Antibody substitutions against a Verrucomicrobiota HTH-type transcriptional regulator

The target, an HTH-type transcriptional regulator from Verrucomicrobiota: MTAPNQPQQLASWEVAMIDSFVRAATLIGLPRSIGEIYGLLYCSPDPLTFDEIEARLGISRGSVSGGLKTLRQLGAVKLQYAPGSRKDHYVPELSMERLVRGFIADQFTPHLESSVERLDAIETELADEPDAARRQHASQRLNTLRTWRRRAEKLLPIVLAVLGGGRALLSKGEDSPANIV

The starting antibody Fv: VH: QVQLQESGPGLVKPSETLSLTCTVSGGSISGYFLSWIRQPPGKGLEWIGYINHNRRTNYNPSLKSRVTISVDTAKNQFSLNLNSVTAADTAVYYCARYGSGDYSDSDEDYETVVWGQGTPVTVSS VL: DIVMTQSPLSLPVTPGEPASMSCRSSQSVLQSIAPGNYDWYLQKPGQSPQLLIYLDSHRASGVSDRFSGSGSGTNFTLKISRVEAEDVGVYYCMQDFDSVYTFGPGTKVDIK

Predicted starting complex, target first:
Amino acid sequence: MTAPNQPQQLASWEVAMIDSFVRAATLIGLPRSIGEIYGLLYCSPDPLTFDEIEARLGISRGSVSGGLKTLRQLGAVKLQYAPGSRKDHYVPELSMERLVRGFIADQFTPHLESSVERLDAIETELADEPDAARRQHASQRLNTLRTWRRRAEKLLPIVLAVLGGGRALLSKGEDSPANIV
Amino acid sequence: QVQLQESGPGLVKPSETLSLTCTVSGGSISGYFLSWIRQPPGKGLEWIGYINHNRRTNYNPSLKSRVTISVDTAKNQFSLNLNSVTAADTAVYYCARYGSGDYSDSDEDYETVVWGQGTPVTVSS
Amino acid sequence: DIVMTQSPLSLPVTPGEPASMSCRSSQSVLQSIAPGNYDWYLQKPGQSPQLLIYLDSHRASGVSDRFSGSGSGTNFTLKISRVEAEDVGVYYCMQDFDSVYTFGPGTKVDIK
């Protein structure tokens, strides 16, 4: 059954915990509602329904709907079966590796892949620059950007290995991710 | 059925505070989002802000410094105060109630929205 | 701040034919990760707005199945499968993003 619709349903420690997740979400450019929903689920000992999330947080239904869709797409929130209820119940993903991997796969990797095409398009446009000195300078800057992109691409697996308990993944040593090479 | 009615002065002098009240009949304000929206003459809609069941408010960033929305549960009413008005605040002001109520235990939940009839407010010396 | 646009701003229609209008939001690349939800309202002449579509594609109670909403990301479309004379008025999209509501400028639908 749903929780009572009461003012201040959240304890002070829950508010502080949720605020920490809101600050983290905001730091990486995500809406506040993402941090609020994940933080609430993180604090909750039980799975929560859509209506329970809305009631406890007091954010708009569109924010809950959009936030849950996004969190599920990122793998940060999962559905859990609730016997005796037809409503979806939500729980947080707790593995840092899976959280970071989900975010990277959804939001970062496609941008890295498309960035090659963007850099190539810039190089093509640069061929039309009539001033040779400006063209040379811009080519040097473009090469610097290609280097930065390549370094970012190579750092991602290392970050994931560290977050996922690192040494077990790195000590296998033989893995050669095809999409990084 | 649920009806919302705006009330308040239709004429407000510049620099004064615009105060409006929305009275809800045939239903409750508890458990809902309670919003104010305005429409300047011949123009589109502009959301002003809401207050929800947790007394949490959120306001249009362009108006936030001048807006206060409050609720009186005992009278089944909610109110808008807009400070320091100018001619640009001349509009029809609507109140609205959003949401599904206190809670729902079914997958057939859907949003209900009830608007007031609107009350014209003119800001003029 | 989110800037909403609607296209077209004026839409002359013929009864019995389909009509379509769109709504677009100025969101950053990272905001496309967690897009807002869209509602559609119709304001008939002399009336208060009425909800047609909520949460992108759900029809409000009592709304004809001639109306449908669809879209993704920052682009959303309202379609009327067969226009009727009572459909005239101004159609507003509204984005709910992070509990801030932003209305578009409206699409005025008139009979030719």
């Amino acid at each position: 059954m749903t929780a009572p619709n009461q003012p201040q349903q959240l304890a002070s420690w829950e508010v502080a915990m949720i605020d920490s997740f809101v600050r983290a979400a905001t730091l990486i450019g995500l809406p506040r509602s993402i941090g609020e929903i994940y933080g609430l689920l993180y604090c909750s000992p039980d799975p929560l329904t859509f209506d329970e999330i809305e009631a406890r947080l007091g954010i708009s239904r569109g924010s809950v709907s959009g936030g849950l869709k996004t969190l599920r797409q990122l793998g940060a929130v999962k559905l859990q079966y609730a016997p005796g209820s037809r409503k979806d119940h939500y729980v947080p993903e707790l593995s840092m590796e899976r959280l970071v991997r989900g975010f990277i796969a959804d939001q970062f990797t496609p941008h890295l892949e498309s960035s090659v095409e963007r850099l190539d398009a810039i190089e093509t446009e640069l061929a039309d620059e009539p001033d040779a000195a400006r063209r040379q300078h811009a080519s040097q800057r473009l090469n610097t950007l290609r280097t930065w992109r390549r370094r970012a691409e190579k750092l991602l697996p290392i970050v994931l290995a560290v977050l996922g308990g690192g040494r077990a993944l790195l000590s296998k040593g033989e893995d050669s991710p095809a999409n990084i090479v | 059925q649920v009806q919302l009615q705006e009330s308040g002065p239709g004429l407000v002098k510049p620099s004064e505070t615009l105060s409006l009240t929305c009275t809800v009949s045939g239903g409750s304000i508890s458990g809902y989002f309670l919003s104010w929206i305005r429409q300047p003459p011949g123009k589109g809609l502009e959301w002003i802000g809401y207050i929800n069941h947790n007394r949490r408010t959120n306001y249009n960033p362009s108006l936030k410094s001048r807006v206060t929305i409050s609720v009186d549960t005992a009278k089944n009413q909610f109110s808008l105060n807009l400070n320091s008005v100018t001619a640009a605040d001349t509009a029809v002001y609507y109140c609205a109630r959003y949401g599904s109520g206190d809670y729902s235990d079914s997958d057939e939940d859907y949003e209900t929205v009830v608007w007031g009839q609107g009350t014209p407010v003119t800001v003029s010396s | 701040d989110i800037v909403m646009t609607q296209s077209p701003l004026s839409l002359p229609v013929t009864p019995g034919e389909p009509a379509s209008m769109s709504c677009r939001s100025s969101q950053s690349v990272l905001q496309s990760i967690a897009p807002g939800n869209y509602d559609w309202y119709l304001q008939k002449p002399g009336q208060s707005p009425q909800l047609l579509i909520y949460l992108d594609s759900h029809r409000a109670s009592g709304v004809s199945d001639r109306f449908s909403g669809s879209g993704s990301g920052t682009n959303f479309t309202l379609k009327i499968s067969r226009v009727e004379a009572e459909d005239v008025g101004v159609y507003y999209c509204m984005q709910d993003f992070d509990s801030v509501y932003t209305f578009g400028p409206g699409t005025k639908v008139d009979i030719k």

The site centres on target residues G58 to S63, where a loop runs into a helix. Small side chains there leave the backbone accessible to CDR-H2 and CDR-L3. CDR-L1 lies over target L30, P31 and T70, while the heavy chain meets charged target residues such as E36 and D51. Numbering is sequential along each chain and follows no antibody scheme. All structures and effects on binding here are computed predictions, not measurements.

Round 1 substitutes D to H at heavy-chain position 102, and computed binding stays about level. The aspartate only grazes target N5, whereas the histidine rests against target D51. That contact brings no clear benefit, and the starting design remains the running best.

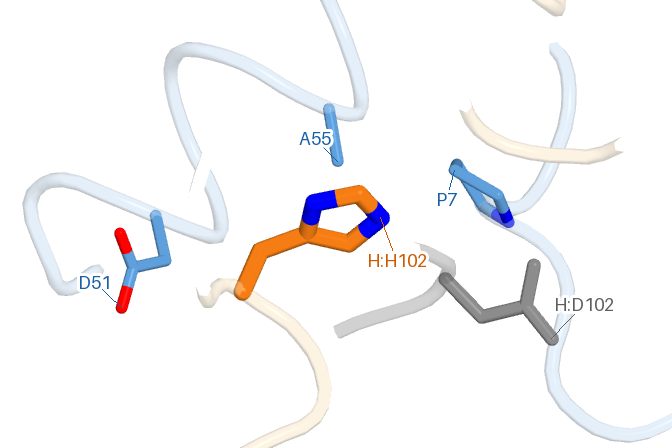
Heavy-chain D to H at 102 near target P7, D51 and A55, with the old binder overlaid on the new pose (old side chain gray, new orange, target residues blue). Here and below, any dashes link polar atoms that lie close in one sampled model; the text counts only contacts that most of the models share.

Round 2 combines heavy-chain G to P at position 31, R to S at 56 and D to W at 105. Computed binding goes down, and the set is dropped. The variant cannot be placed reliably on the target. Serine could not reproduce the salt bridge from heavy-chain R56 to target E36, a plausible cost, although the proline or tryptophan may also be responsible.

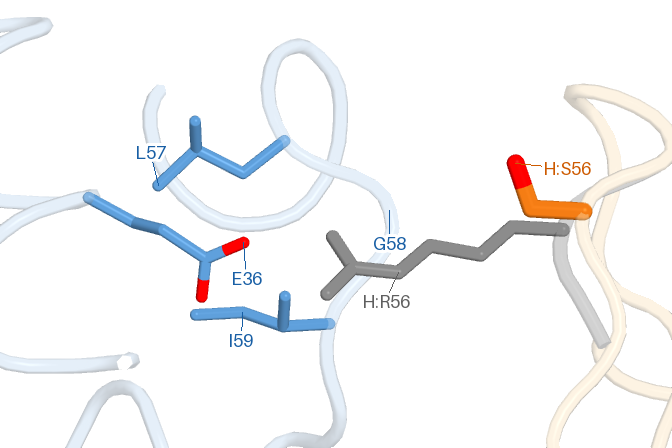
Heavy-chain R to S at 56, with target E36, L57, G58 and I59.

Round 3 tries heavy-chain F to Y at position 33 and E to D at 111, with light-chain F to W at 97. Computed binding hardly moves, so none is kept. The tyrosine hydrogen-bonds to the target I59 backbone but gives up packing on I59 and S60. Either acid only skims target R61, and either light-chain ring covers target P31.

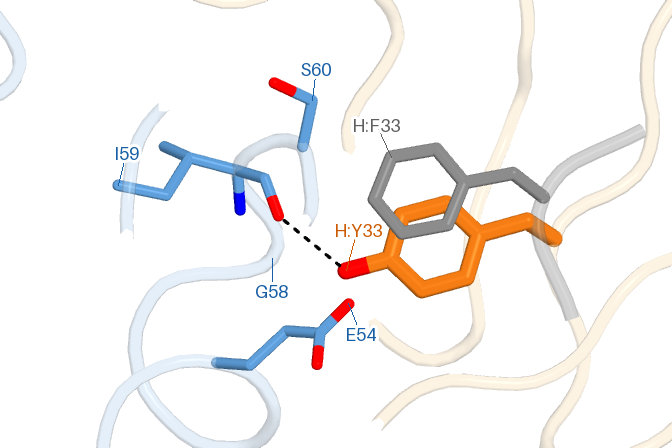
Heavy-chain F to Y at 33 beside target E54, G58, I59 and S60.

Round 4 changes P to F at light-chain position 35, and computed binding goes up, making this the running best. Proline scarcely reaches target G66 and T70. Phenylalanine lies along that helix against G66, K69, T70 and Q73, and its backbone hydrogen-bonds to T70. The gain could come from the ring or from removing proline, which restricts the loop and has no backbone NH.

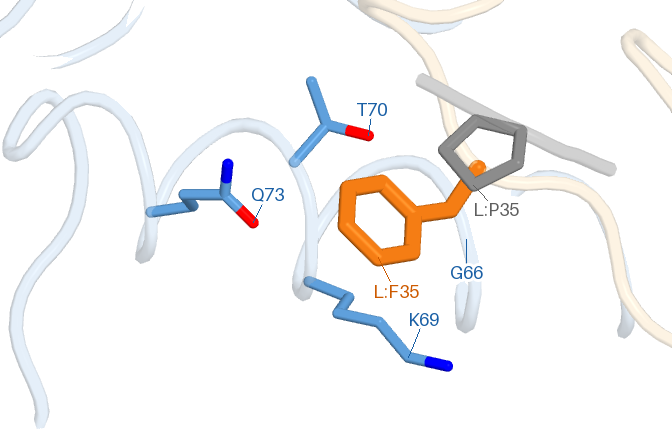
Light-chain P to F at 35, with target G66, K69, T70 and Q73.

Round 5 pairs heavy-chain Y to D at position 103 with light-chain F to A at 35. Computed binding is about the same, and the running best stands. The aspartate loses the tyrosine's contact with target D51, and the alanine gives up nearly all contact with the helix. This tolerance suggests that escaping proline matters more than having a ring.

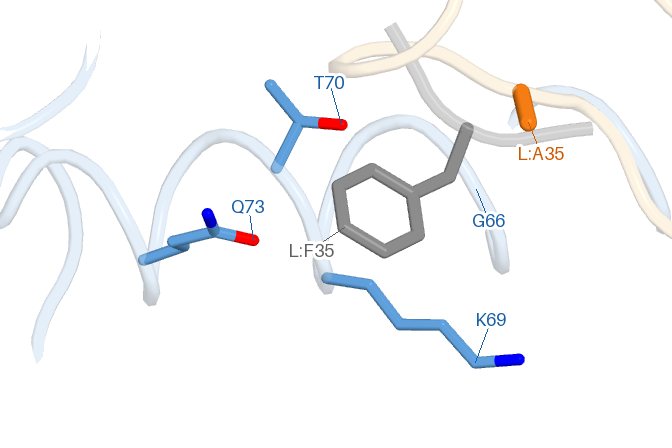
Light-chain F to A at 35 beside target G66, K69, T70 and Q73.

Round 6 makes heavy-chain D to E at position 102 and light-chain I to L at 33, F to K at 35 and Y to F at 101. Computed binding holds steady, and nothing carries forward. Lysine packs less broadly than phenylalanine but keeps the backbone bond to target T70 and hydrogen-bonds to target Q73. The other light-chain replacements preserve their packing, and neither heavy-chain acid makes a lasting contact.

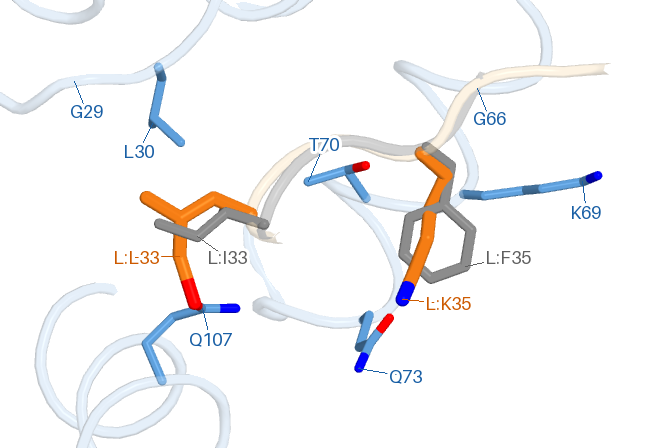
Light-chain F to K at 35 and I to L at 33, with target residues including L30, T70, Q73 and Q107.

Round 7 brings heavy-chain R to P at position 56 and D to Y at 107, plus light-chain F to H at 35 and F to N at 97. Computed binding goes down sharply, and the set is discarded. No dependable pose emerges to explain the drop. The substitutions do remove side chains that form salt bridges with target E36 and R86 and the ring covering target P31, so several losses may add up.

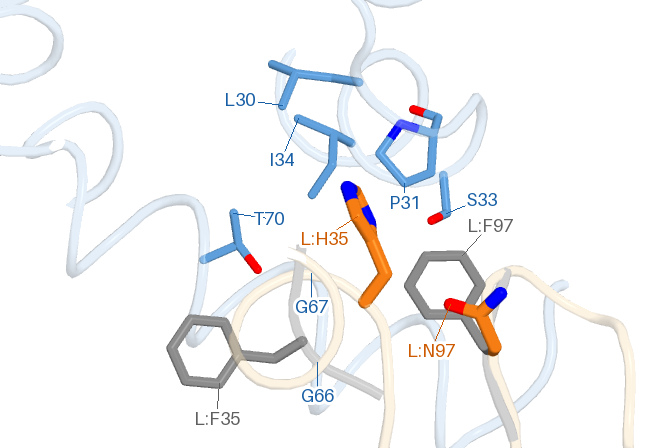
Light-chain F to H at 35 and F to N at 97, overlaid on the earlier design's pose near target P31, I34, G66 and T70.

Round 8 changes heavy-chain D to S at position 102 and Y to D at 103, leaving computed binding essentially unchanged. Neither new residue holds a contact. Packing on target D51 disappears, while heavy-chain D109 gains a salt bridge to target K87. The round 4 design remains the running best.

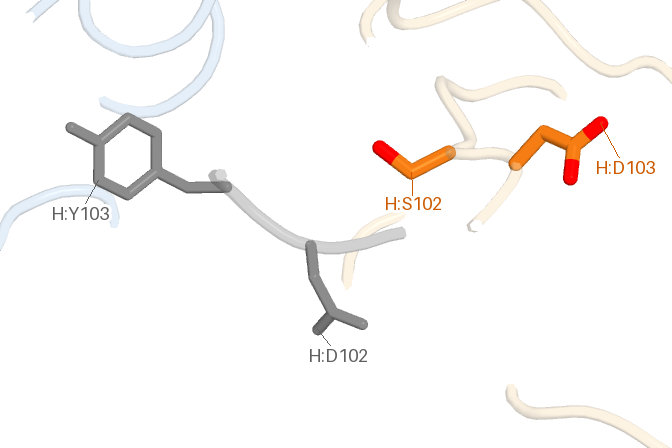
Heavy-chain D to S at 102 and Y to D at 103, with the old binder overlaid on the new pose and no target residue near enough to draw.

In round 9, heavy-chain H to R at position 53 accompanies light-chain N to T at 37. Computed binding goes up, and both are kept. Arginine still rests on target P7 but loses the histidine's bond to the target A55 backbone. Threonine trades hydrogen bonds to target S65 and G66 for packing on S65, and light-chain L55 settles against target R61. Closer packing may outweigh the lost bonds, but neither substitution can be credited alone.

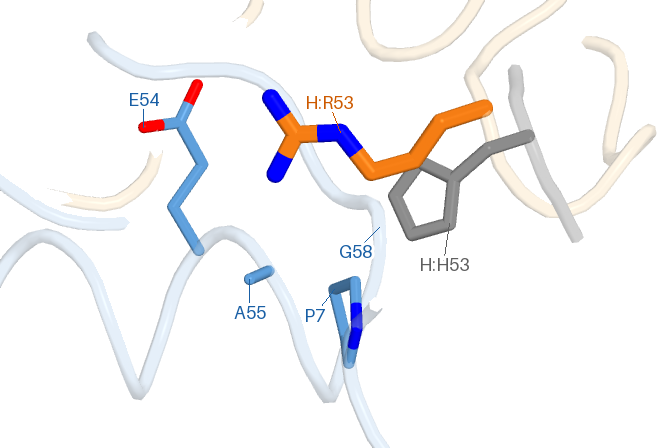
Heavy-chain H to R at 53 among target P7, E54, A55 and G58.

Round 10 introduces heavy-chain N to A at position 52 and S to G at 100, with light-chain S to N at 99. Computed binding goes up, and all three join the running best. The new asparagine keeps the serine's hydrogen bonds to target S60 and S63 and adds packing on target I59. Alanine stays against target G58 without the former hydrogen bond, and glycine just brushes target R61. Heavy-chain Y50 also engages target S60, so the combination may fit the central loop more snugly.

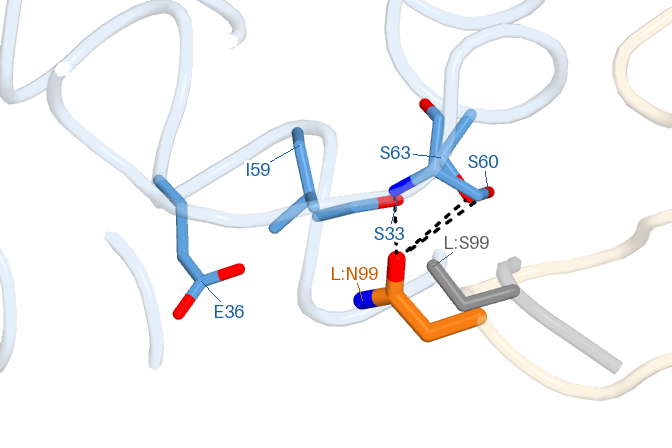
Light-chain S to N at 99, with target S33, E36, I59, S60 and S63.

Round 11 makes heavy-chain S to D at position 104 and light-chain Q to F at 31, S to R at 32 and F to A at 35. Computed binding goes up, and the whole set carries forward. The first three positions previously lack any stable contact. Now light-chain F31 nestles among target G29, F103, Q107 and F108, a partly aromatic patch suited to a ring. Light-chain R32 leans on target P110, and the backbones of both new residues hydrogen-bond to target Q107. Heavy-chain D104 meets the positively charged target K87, which also pairs with heavy-chain D105. Light-chain A35 leaves target G66 and T70, a loss the new contacts appear to outweigh.

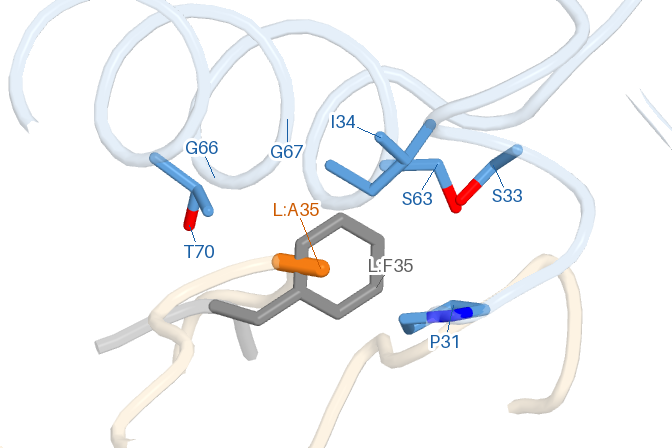
Light-chain F to A at 35, with target residues including P31, I34, G66 and T70.

Round 12 tests heavy-chain D to F at position 104 with light-chain A to V at 35 and Y to G at 54. Computed binding goes down, so the running best is unchanged. Phenylalanine packs against target R86 and K87, and valine reaches target P31 and I34. However, glycine removes the framework ring lying on target R61, and heavy-chain R53 loses a salt bridge it has by now formed with target D51, approaching the like-charged R61 instead. These costs probably exceed the added packing.

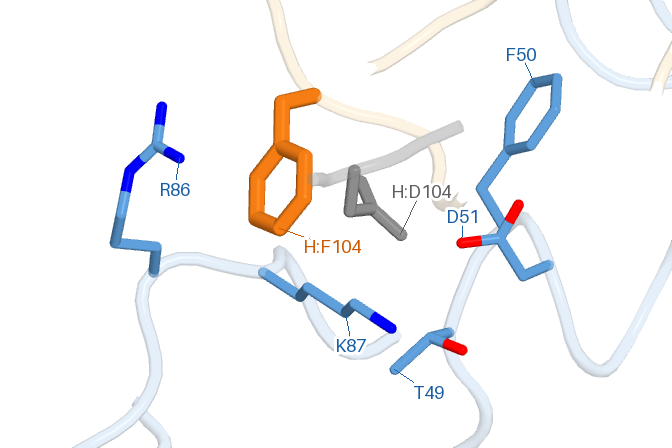
Heavy-chain D to F at 104 near target T49, F50, D51, R86 and K87.

Round 13 substitutes heavy-chain R to Y at position 55, R to A at 56 and D to N at 105, plus light-chain A to L at 34. Computed binding goes down, and none is retained. The alanine loses the salt bridge to target E36 and the bond to the target L57 backbone, while the neutral asparagine loses the salt bridge to target K87. Heavy-chain position 55 stays marginal and the leucine keeps a backbone bond to target T70, so lost charge pairing is the likelier cause.

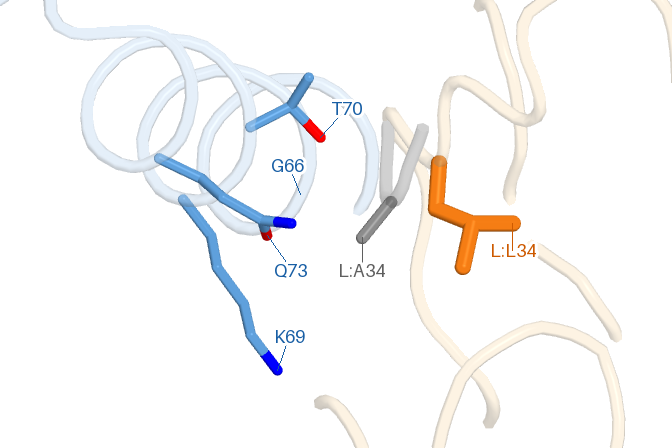
Light-chain A to L at 34 alongside target G66, K69, T70 and Q73.

Round 14 alters light-chain F to S at position 31, A to Q at 35 and N to H at 99. Computed binding goes down by a wide margin, and the variant is set aside. Serine abandons the patch around target F103 and F108. Histidine reaches target E36 but loses the hydrogen bond to the target S60 backbone. Either loss could matter, and the glutamine's new bonds to target T70 and Q73 evidently do not compensate.

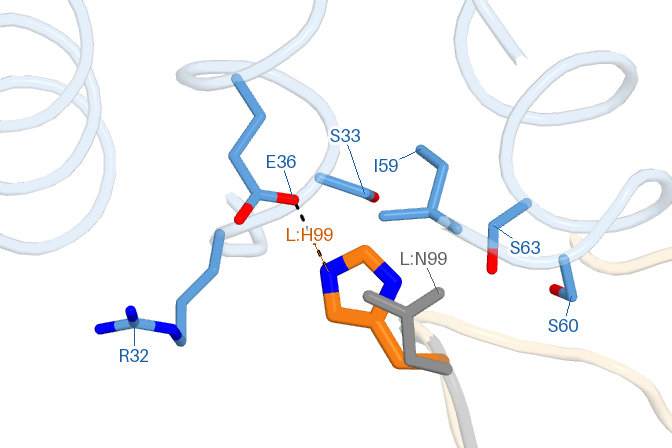
Light-chain N to H at 99 among target R32, S33, E36, I59, S60 and S63.

With Y to E at light-chain position 54 in round 15, computed binding goes down, and tyrosine stays. Glutamate might be expected to pair with target R61, yet it hardly reaches the arginine that the ring packs against. CDR-H3 contacts with target D51, E54 and K87 also lapse. Together with the glycine result, this suggests that the position benefits from a broad ring, which opposite charge cannot replace.

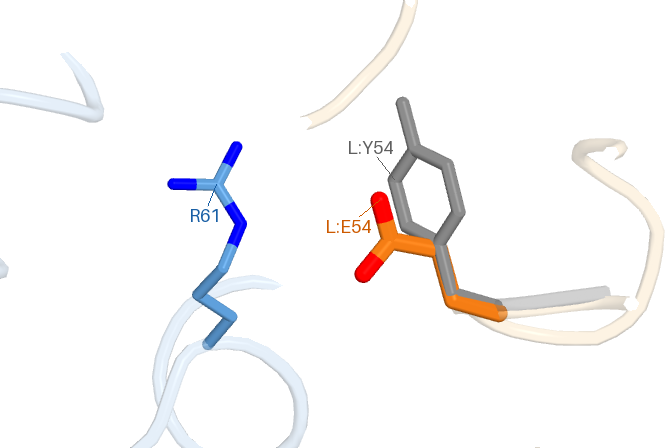
Light-chain Y to E at 54 next to target R61.

Round 16 changes L to F at light-chain position 30, with no appreciable shift in computed binding, and the substitution is not kept. Leucine grazes target H111 and phenylalanine grazes target Q107, so both remain at the fringe.

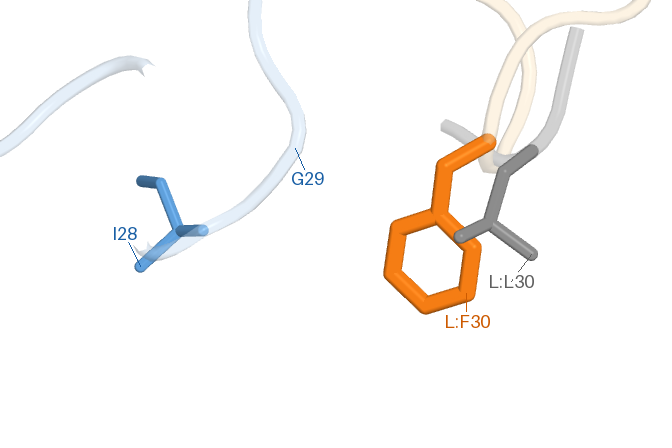
Light-chain L to F at 30, with target I28 and G29.

The overall best is the round 11 design, whose computed binding is far above that of the start. It carries heavy-chain A52, R53, G100 and D104, and light-chain F31, R32, A35, T37 and N99.

Its sequence: VH: QVQLQESGPGLVKPSETLSLTCTVSGGSISGYFLSWIRQPPGKGLEWIGYIARNRRTNYNPSLKSRVTISVDTAKNQFSLNLNSVTAADTAVYYCARYGGGDYDDSDEDYETVVWGQGTPVTVSS VL: DIVMTQSPLSLPVTPGEPASMSCRSSQSVLFRIAAGTYDWYLQKPGQSPQLLIYLDSHRASGVSDRFSGSGSGTNFTLKISRVEAEDVGVYYCMQDFDNVYTFGPGTKVDIK

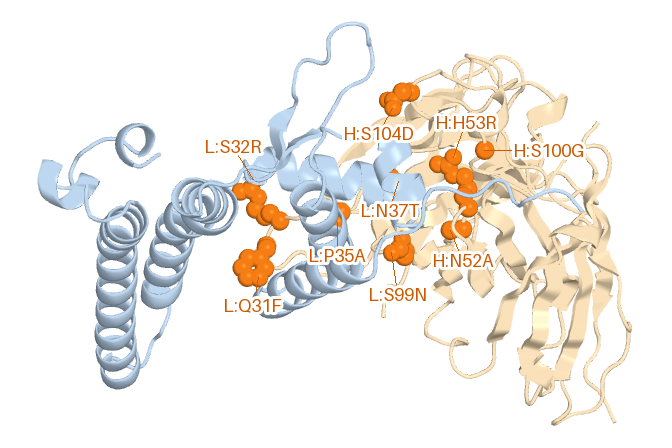
The whole final complex, target pale blue and binder pale orange, with side chains that differ from the start as orange spheres.

The predictions favor compact polar side chains at the centre, where light-chain D96, D98 and N99 hydrogen-bond to target S33, S60, S63 and nearby backbone. Around them they favor aromatic packing: light-chain F31 against target F103 and F108, light-chain Y54 against target R61, and a ring at light-chain 97 over target P31. On the heavy-chain side they favor complementary charges, with R56 facing target E36, R53 facing target D51 and E54, and CDR-H3 acids facing target K87. Most of these preferences are inferred from contacts and combined substitutions. Single substitutions support keeping light-chain Y54 and replacing light-chain P35, where several side chains appear acceptable. The predictions argue against proline at that position, against removing the rings at light-chain 31 and 54, and against giving up heavy-chain R56, since every variant lacking it fares worse.